# Engineering an antibody Fv against a bacterial HPr domain-containing protein

The target is a bacterial HPr domain-containing protein.

Target sequence: MTSKEFVIINPTGFHTRPIRALVDTATDDYPDCEVKIIKGDRSINGKSLIHMLTLGVKYQDKITVEVTGAREVEALDRLGAYLEAIYKE

Starting Fv, numbered sequentially along each chain: VH: QVQLVQSGAEVKKPGSSVKVSCKASGGNFDDFRFSWVRQAPGQGLEYLGWILQLPPYKKYNEKFKGRVTITADKSTSTAYMELSSLRSEDTAVYYCARSNVFGGGGRAMEYWGQGTMVTVSS VL: DVVMTQSPLSLPVTLGQPASISCRSSQSLVYSNGNTYLYWFQQRPGQSPRRLIYKASNRDSGVPDRFSGSGSGTDFTLKISRVEAEDVGVYYCMQTLGRPYTFGQGTKLEIK

Here is the predicted structure of the unmutated complex.
Amino acid sequence: MTSKEFVIINPTGFHTRPIRALVDTATDDYPDCEVKIIKGDRSINGKSLIHMLTLGVKYQDKITVEVTGAREVEALDRLGAYLEAIYKE
Amino acid sequence: QVQLVQSGAEVKKPGSSVKVSCKASGGNFDDFRFSWVRQAPGQGLEYLGWILQLPPYKKYNEKFKGRVTITADKSTSTAYMELSSLRSEDTAVYYCARSNVFGGGGRAMEYWGQGTMVTVSS
Amino acid sequence: DVVMTQSPLSLPVTLGQPASISCRSSQSLVYSNGNTYLYWFQQRPGQSPRRLIYKASNRDSGVPDRFSGSGSGTDFTLKISRVEAEDVGVYYCMQTLGRPYTFGQGTKLEIK
């Protein structure tokens, strides 16, 4: 198991389009990993599109990504990159 | 429609490098995963690696460690593959292929370029 | 690397008859999420490969319904219910679970 905390620097938060991309990456590139997304007291499945869409990730939120599996280090790195990227939408 | 147009055929000497381009039309470049595959004459398909633009990420087949470089240029909607220290066994048709980040790896290599013949001879 | 083994390597078929191509992987391509990371491609003579089937059994848009994919675990099959002249070419299976992605050797389908 590996984890890292990310502070959301995108002024518009983490939107529907990058959420879909993160979920699909976790699902089809890392089927061998379990992915948890943690915001405050909420812990959700990072492969659930509905849970990710309803989490409400905003500017300056602290989001922890927790990955368990054979490729957990690579997966954490890739999935964290979606949270760190700047989106112009 | 979606199109991938590759650069023209090249003849190269052993020890040199080749850089193949793949221009994409249709869709949003940030949504694309570009993959590179080669096919030696009369042989099967061999995977080289892939690249994403947003967020930036790339992954190579370890077989080509240190010899292959995959890049992309959003402003021209073009992906590139460069293979260095060429050998005669690198003679092949080089293909680019595209999928969408939506659907993840599950829709890998949905669209293919026309191929670029690279001939390595002394 | 995950080894993908196709059989037969050469498949002569009479027009209008069925064809079946086998692909076996050195490790399971099915995960608990129900997805199977196996793909089929067709390469007609002188052309680029074309994806036919994704995730073992899903036909791509524009692919005739005479093509079907099936299988689970390590054993997979591409079937053509009635072979047409345009089906001549080489067929490849590919997996995306292991790294690098790997292809089978190809099966050359020809009309007798």
């Amino acid at each position: 198991m590996t984890s890292k905390e990310f502070v959301i620097i995108n002024p518009t938060g983490f939107h529907t389009r990058p959420i879909r991309a993160l979920v699909d990456t976790a699902t089809d590139d890392y089927p061998d990993c379990e992915v948890k997304i943690i915001k405050g007291d909420r812990s959700i499945n990072g492969k659930s599109l509905i849970h990710m869409l309803t989490l409400g990730v905003k500017y300056q939120d602290k989001i922890t990504v927790e990955v368990t599996g054979a490729r957990e280090v690579e997966a954490l790195d890739r999935l964290g990159a979606y949270l760190e990227a700047i989106y112009k939408e | 429609q979606v199109q991938l147009v590759q650069s023209g055929a090249e003849v190269k000497k052993p020890g040199s490098s080749v850089k193949v381009s793949c221009k994409a039309s249709g869709g949003n470049f940030d949504d694309f995963r570009f993959s590179w595959v080669r096919q030696a004459p009369g042989q099967g398909l061999e995977y080289l690696g892939w690249i994403l633009q947003l967020p930036p990420y790339k992954k190579y087949n370890e077989k080509f460690k240190g010899r292959v470089t995959i890049t992309a240029d959003k402003s021209t909607s073009t992906a590139y593959m460069e293979l260095s220290s060429l050998r005669s066994e690198d003679t092949a048709v080089y293909y680019c292929a595209r999928s969408n980040v939506f659907g993840g790896g599950g829709r890998a290599m949905e669209y293919w370029g026309q191929g670029t013949m690279v001939t390595v001879s002394s | 690397d995950v080894v993908m083994t196709q059989s037969p390597l050469s498949l002569p078929v009479t027009l209008g008859q069925p064809a079946s191509i086998s692909c076996r992987s050195s490790q399971s391509l099915v995960y608990s999420n129900g997805n199977t990371y196996l793909y089929w491609f067709q390469q007609r003579p002188g052309q680029s490969p074309r994806r036919l089937i994704y995730k073992a059994s899903n036909r791509d848009s524009g692919v005739p319904d005479r093509f079907s994919g099936s299988g689970s675990g390590t054993d997979f099959t591409l079937k053509i219910s009635r072979v047409e002249a345009e089906d001549v070419g080489v067929y490849y299976c590919m997996q995306t679970l292991g790294r690098p992605y790997t292809f089978g050797q190809g099966t050359k389908l020809e009309i007798k």

All structures here are computed, and every binding outcome is inferred from them rather than measured.

## VH F102L/G103T and VL Y31F

In the model, VH F102L/G103T with VL Y31F renders the binder far less sticky toward the target. In the starting design, VH Phe102 rests against target Arg17, Arg20 and Ala21, the VH Gly103 backbone hydrogen-bonds to target Asp24, and VL Tyr31 covers target Pro31 and Asp32. The variant cannot be placed reliably, so its contacts are unknown. Losing a ring and a flexible glycine may disturb CDR-H3. The starting design remains the incumbent.

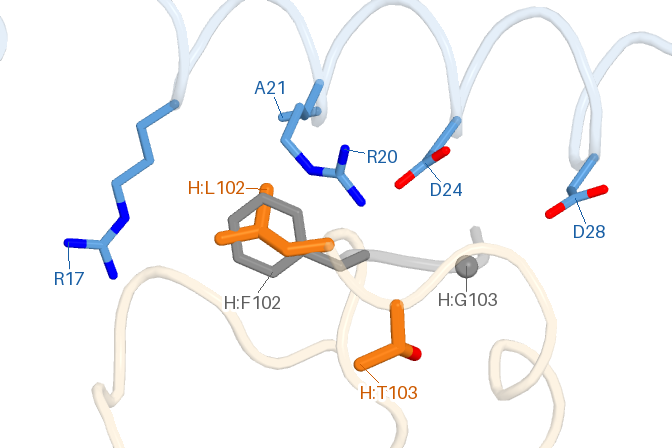
VH F102L/G103T beside target Arg17, Arg20 and Asp24, with old side chains gray, new ones orange and target residues blue. Here and below, any dashes link polar atoms that lie close in one sampled model; the discussion ignores those that don't recur across predictions.

## VH G104K and VL N35R/L97Q

Set against the incumbent, VH G104K with VL N35R/L97Q shows far inferior predicted binding. VL Arg35 turns a hydrogen bond with target Asp28 into a salt bridge, and VL Gln97 gains a backbone hydrogen bond to target Arg71. However, VH Lys104 finds no lasting partner, and VH Gly103 and Gly105 lose their backbone bonds to target Asp24 and Asp29. Disruption of this loop may outweigh the gains.

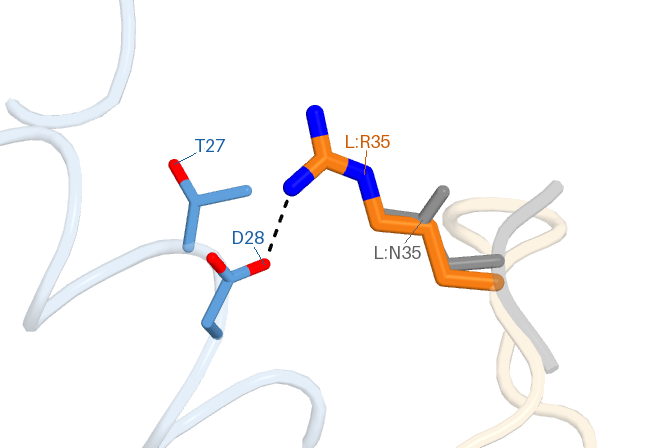
VL N35R beside target Thr27 and Asp28.

## VH Y57E/F102Y

VH Y57E/F102Y is predicted to weaken binding greatly. VH Tyr57 originally lies against target Arg78, and VH Phe102 against target Arg17, Arg20 and Ala21. Glutamate could pair with arginine, but it gives up a broad packing surface. No dependable pose emerges to test that explanation.

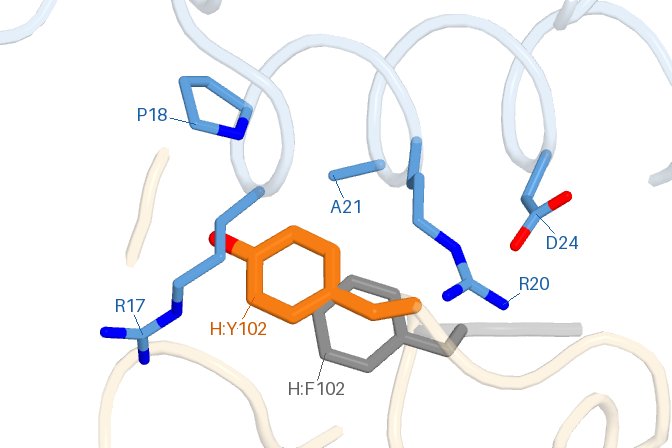
VH F102Y beside target Arg17, Arg20 and Ala21.

## VL N35Y/K55R

The computed verdict on VL N35Y/K55R is much worse binding. VL Tyr35 leans on target Thr27 and gives up the asparagine's hydrogen bond to target Asp28, while VL Arg55 keeps the lysine's salt bridge to that aspartate. Larger side chains may fit poorly here, although the contacts hardly explain so large a drop.

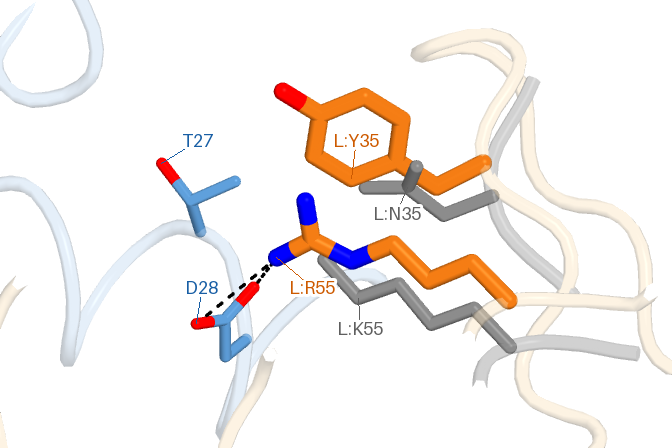
VL N35Y/K55R beside target Thr27 and Asp28.

## VH L52E/Y57F

With VH L52E/Y57F, the Fv is expected to bind more tightly. VH Leu52 only grazes target Arg78 and Tyr82, whereas VH Glu52 forms a salt bridge with that arginine, despite the nearby negative charge of target Asp29. VH Phe57 keeps a ring against target Arg78 and also reaches target Glu74. Elsewhere, VH Arg107 gains hydrogen bonds to target Ala21 and Thr25, while some bonds to target Asp28 and Asp29 disappear.

Offering the target arginine both a countercharge and an aromatic face plausibly helps, though neither substitution is tested alone. This variant becomes the incumbent.

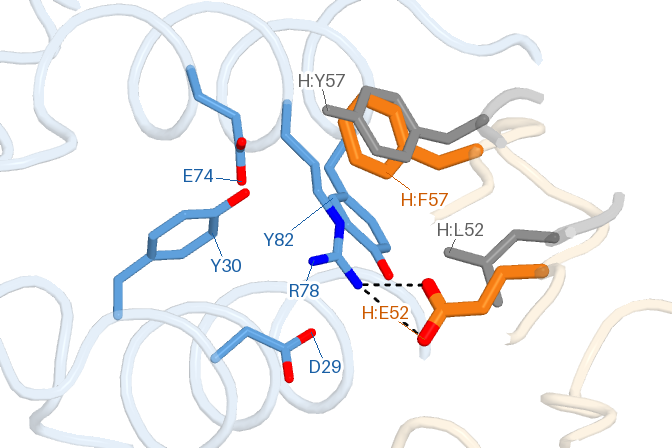
VH L52E/Y57F beside target Asp29, Glu74, Arg78 and Tyr82.

## VH N28D/F102Y and VL R99N

The modelled effect of VH N28D/F102Y with VL R99N on binding is roughly neutral. VH Asp28 gains a salt bridge to target Lys88. VH Tyr102 stays on target Arg17 but trades target Arg20 for Pro18, Ala21 and Tyr87. VL Asn99 loses the arginine's contacts with target Asp29, Arg71 and Glu74. Gains and losses may cancel, and the incumbent stands.

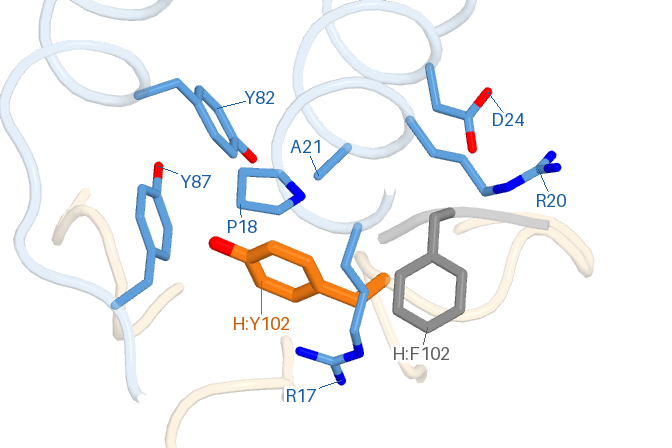
VH F102Y beside target Arg17, Pro18, Ala21 and Tyr87.

## VH F34I/F102Y and VL Y31M

VH F34I/F102Y with VL Y31M makes the binder stickier in the prediction. VH position 34 has no stable target contact before or after. VH Tyr102 lies against target Arg17 and Arg20 just as phenylalanine does, and VL Met31 keeps the contact with target Pro31 but not Asp32. A close approach between the positive charges of VL Arg99 and target Arg78 also disappears. These contacts do not clearly explain the gain, and all three substitutions pass together into the new incumbent.

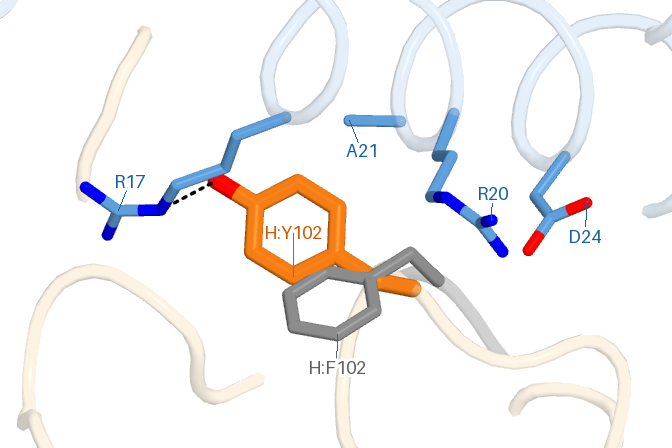
VH F102Y beside target Arg17, Arg20 and Asp24.

## VL Y37F/L97F

Compared with the incumbent, VL Y37F/L97F is nearly indistinguishable in predicted binding. Lacking a hydroxyl, VL Phe37 loses the hydrogen bond to the target Thr27 backbone, but its ring still meets target Asp28 and Pro31. VL Phe97 touches target Pro31 as leucine does. VL Asn35 picks up a bond to the same backbone, while VH Arg107 releases target Asp28. Neither substitution is kept.

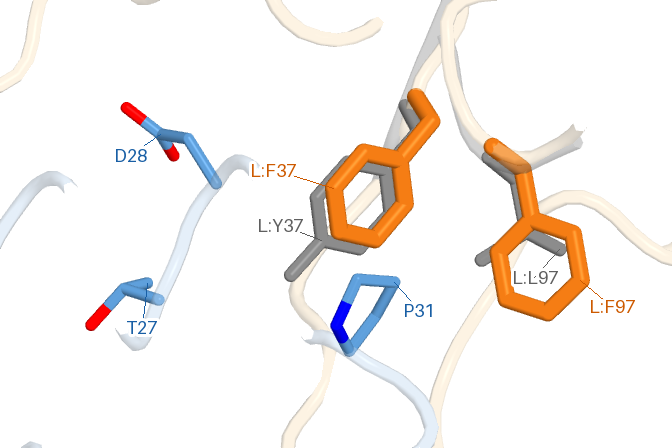
VL Y37F/L97F beside target Thr27, Asp28 and Pro31.

## VH N28D and VL Y37F/L97F

VH N28D with VL Y37F/L97F is predicted to leave binding essentially unchanged. VH Asp28 converts a glancing contact with target Arg17 into a salt bridge. The VL pair again preserves packing while losing the hydroxyl's bond. The new bridge brings no evident benefit, perhaps because pairing charges costs them favorable interactions with water.

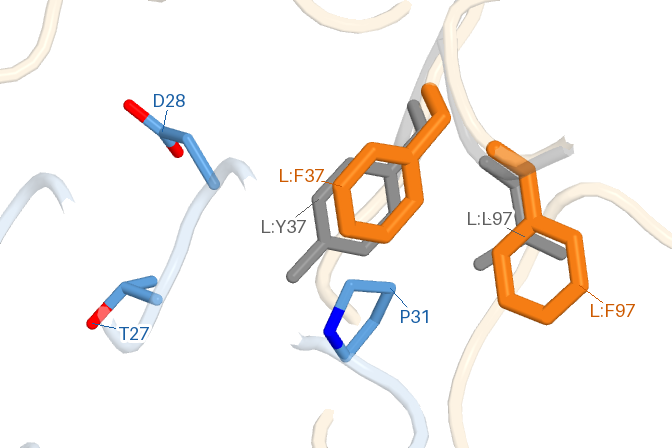
VL Y37F/L97F with target Thr27, Asp28 and Pro31.

## VH N28D and VL V30S/Y37F

For VH N28D with VL V30S/Y37F, computed binding holds about steady. Neither valine nor serine at VL position 30 engages the target consistently. VH Asp28 again pairs with target Arg17, and VL Phe37 again keeps its packing without bonding to target Thr27. The repeated result suggests that this hydroxyl is dispensable.

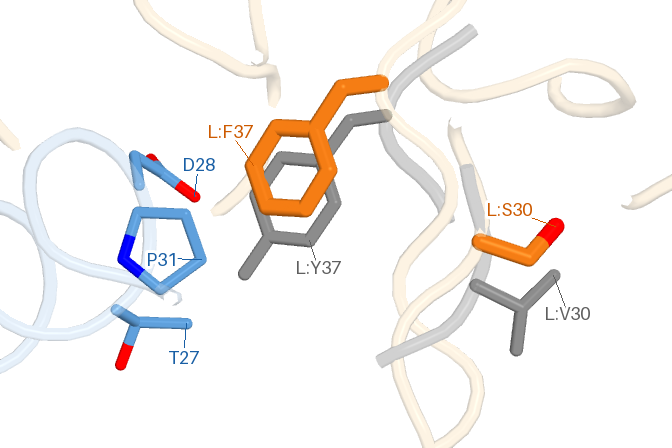
VL V30S/Y37F with target Thr27, Asp28 and Pro31.

## VH R107Q and VL N33D

With VH R107Q and VL N33D, the Fv is expected to bind far more loosely. VH Arg107 forms salt bridges with target Asp28 and Asp29 and hydrogen bonds to target Thr25 and the Ala21 backbone. Glutamine still hydrogen-bonds to both acidic residues but cannot balance their charge. VL position 33 shifts from brushing target Lys47 to brushing target Thr27 and Pro31. Removing a positive charge and adding a negative one near this acidic patch is a likely cause.

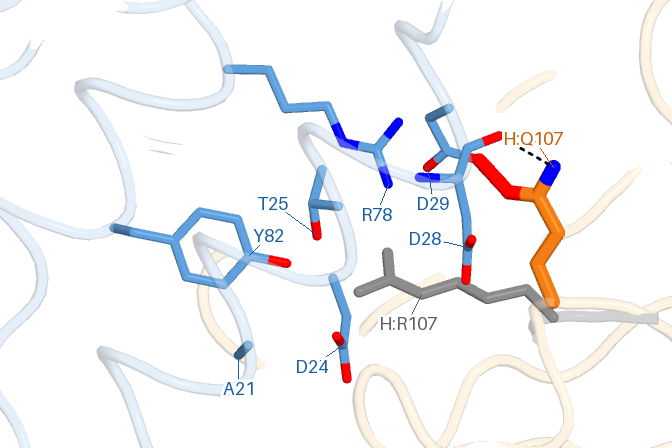
VH R107Q beside target Ala21, Thr25, Asp28 and Asp29.

## VH N28D and VL L97F

The predicted effect of VH N28D with VL L97F is about neutral. VH Asp28 again bridges to target Arg17, and VL Phe97 replaces leucine against target Pro31. Either hydrophobic side chain appears adequate beside the proline, and the incumbent is retained.

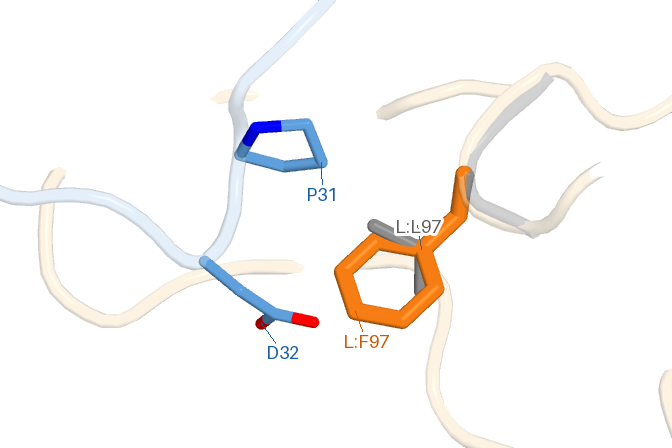
VL L97F beside target Pro31 and Asp32.

## VH N28L/W50A/G103Y

VH N28L/W50A/G103Y leaves the modelled binder much less sticky. VH Leu28 loses a marginal contact with target Arg17, and VH Ala50 removes the tryptophan surface against target Arg78. VH Tyr103 merely skims target Asp24, which loses its backbone bonds from VH positions 103 and 104. The salt bridge from VH Lys59 to target Glu74 also breaks. Damage at either the arginine site or the glycine loop could account for the result.

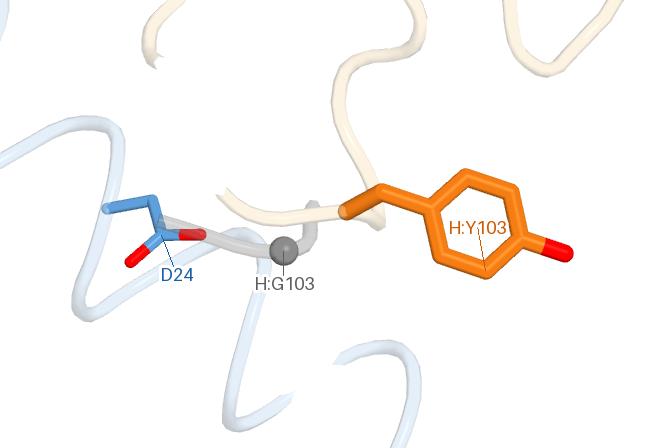
VH G103Y beside target Asp24.

## VH R33S/G104V and VL R99S

Against the incumbent, VH R33S/G104V with VL R99S is far inferior in computed binding. None of the new residues holds a target contact. The losses include salt bridges from VH Arg33 to target Asp29 and from VL Arg99 to target Glu74, plus the VH Gly104 backbone bond to target Asp24. Serine lacks arginine's reach and charge, and valine restricts the backbone, so each substitution may contribute.

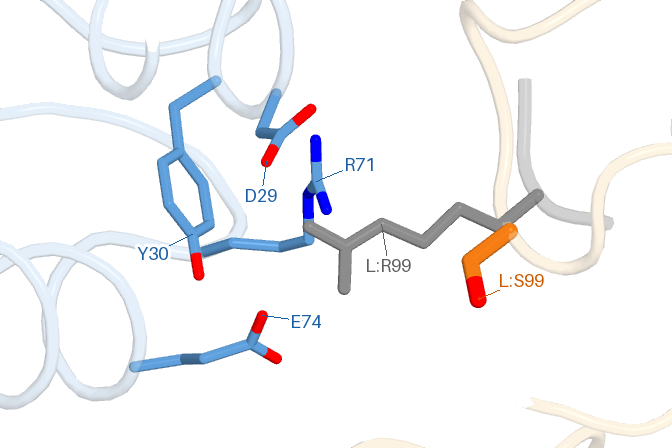
VL R99S beside target Asp29, Arg71 and Glu74.

## VL T36I/R99N

VL T36I/R99N is predicted to weaken binding. VL position 36 makes no persistent contact in either form. VL Asn99 forfeits the salt bridge to target Glu74, packing against target Arg71 and a bond to the target Asp29 backbone. VH Arg107 also loses its bridge to target Asp28. Because R99N appears earlier in a neutral combination, either its partners there compensate or T36I carries a cost here.

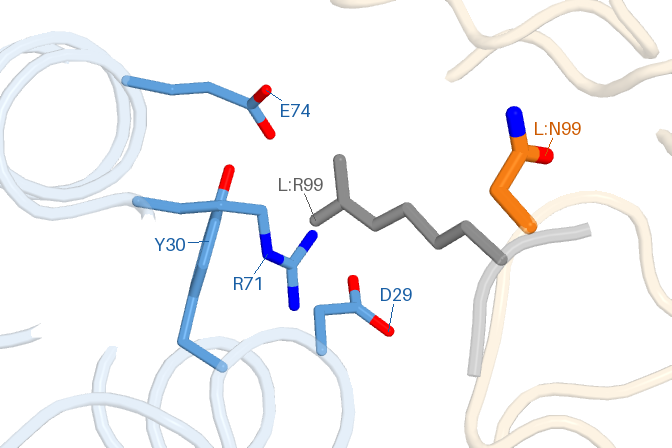
VL R99N beside target Asp29, Arg71 and Glu74.

## VH F34I/L52E/Y57F/F102Y and VL Y31M

The best design carries these five substitutions and is predicted to bind far better than the starting Fv, with a confidently modelled interface.

Final sequence: VH: QVQLVQSGAEVKKPGSSVKVSCKASGGNFDDFRISWVRQAPGQGLEYLGWIEQLPPFKKYNEKFKGRVTITADKSTSTAYMELSSLRSEDTAVYYCARSNVYGGGGRAMEYWGQGTMVTVSS VL: DVVMTQSPLSLPVTLGQPASISCRSSQSLVMSNGNTYLYWFQQRPGQSPRRLIYKASNRDSGVPDRFSGSGSGTDFTLKISRVEAEDVGVYYCMQTLGRPYTFGQGTKLEIK

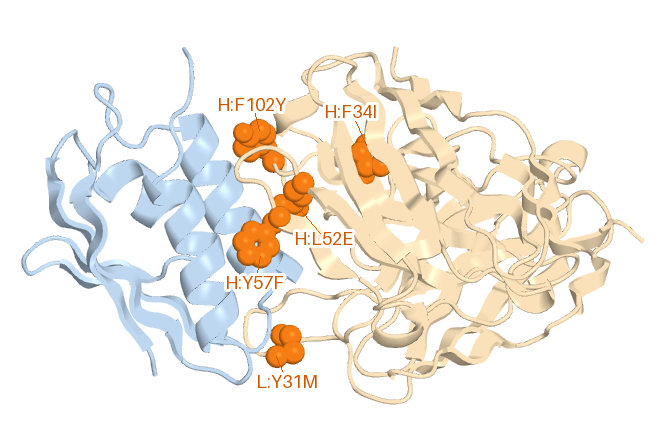
The final complex, with the target pale blue, the binder pale orange and side chains that differ from the start as orange spheres.

## What the target wants from a binder

The predictions favor positive charge facing target Asp28 and Asp29, supplied by VH Arg33 and Arg107, and facing target Glu74, supplied by VH Lys59 and VL Arg99. Around target Arg78, they favor an acid at VH position 52 alongside aromatic rings at VH positions 50 and 57. An aromatic residue at VH position 102 suits target Arg17 and Arg20, while VH Gly103 and Gly104 bring their backbone to target Asp24. Target Pro31 accepts varied hydrophobic partners at VL positions 31, 37 and 97.

The models disfavor combinations that replace those glycines, strip the rings from target Arg78, remove positive charge from the acidic patch or enlarge VL Asn35. Since every variant changes several residues, these preferences remain inferences. An added salt bridge need not improve predicted binding, especially when established contacts are lost along the way.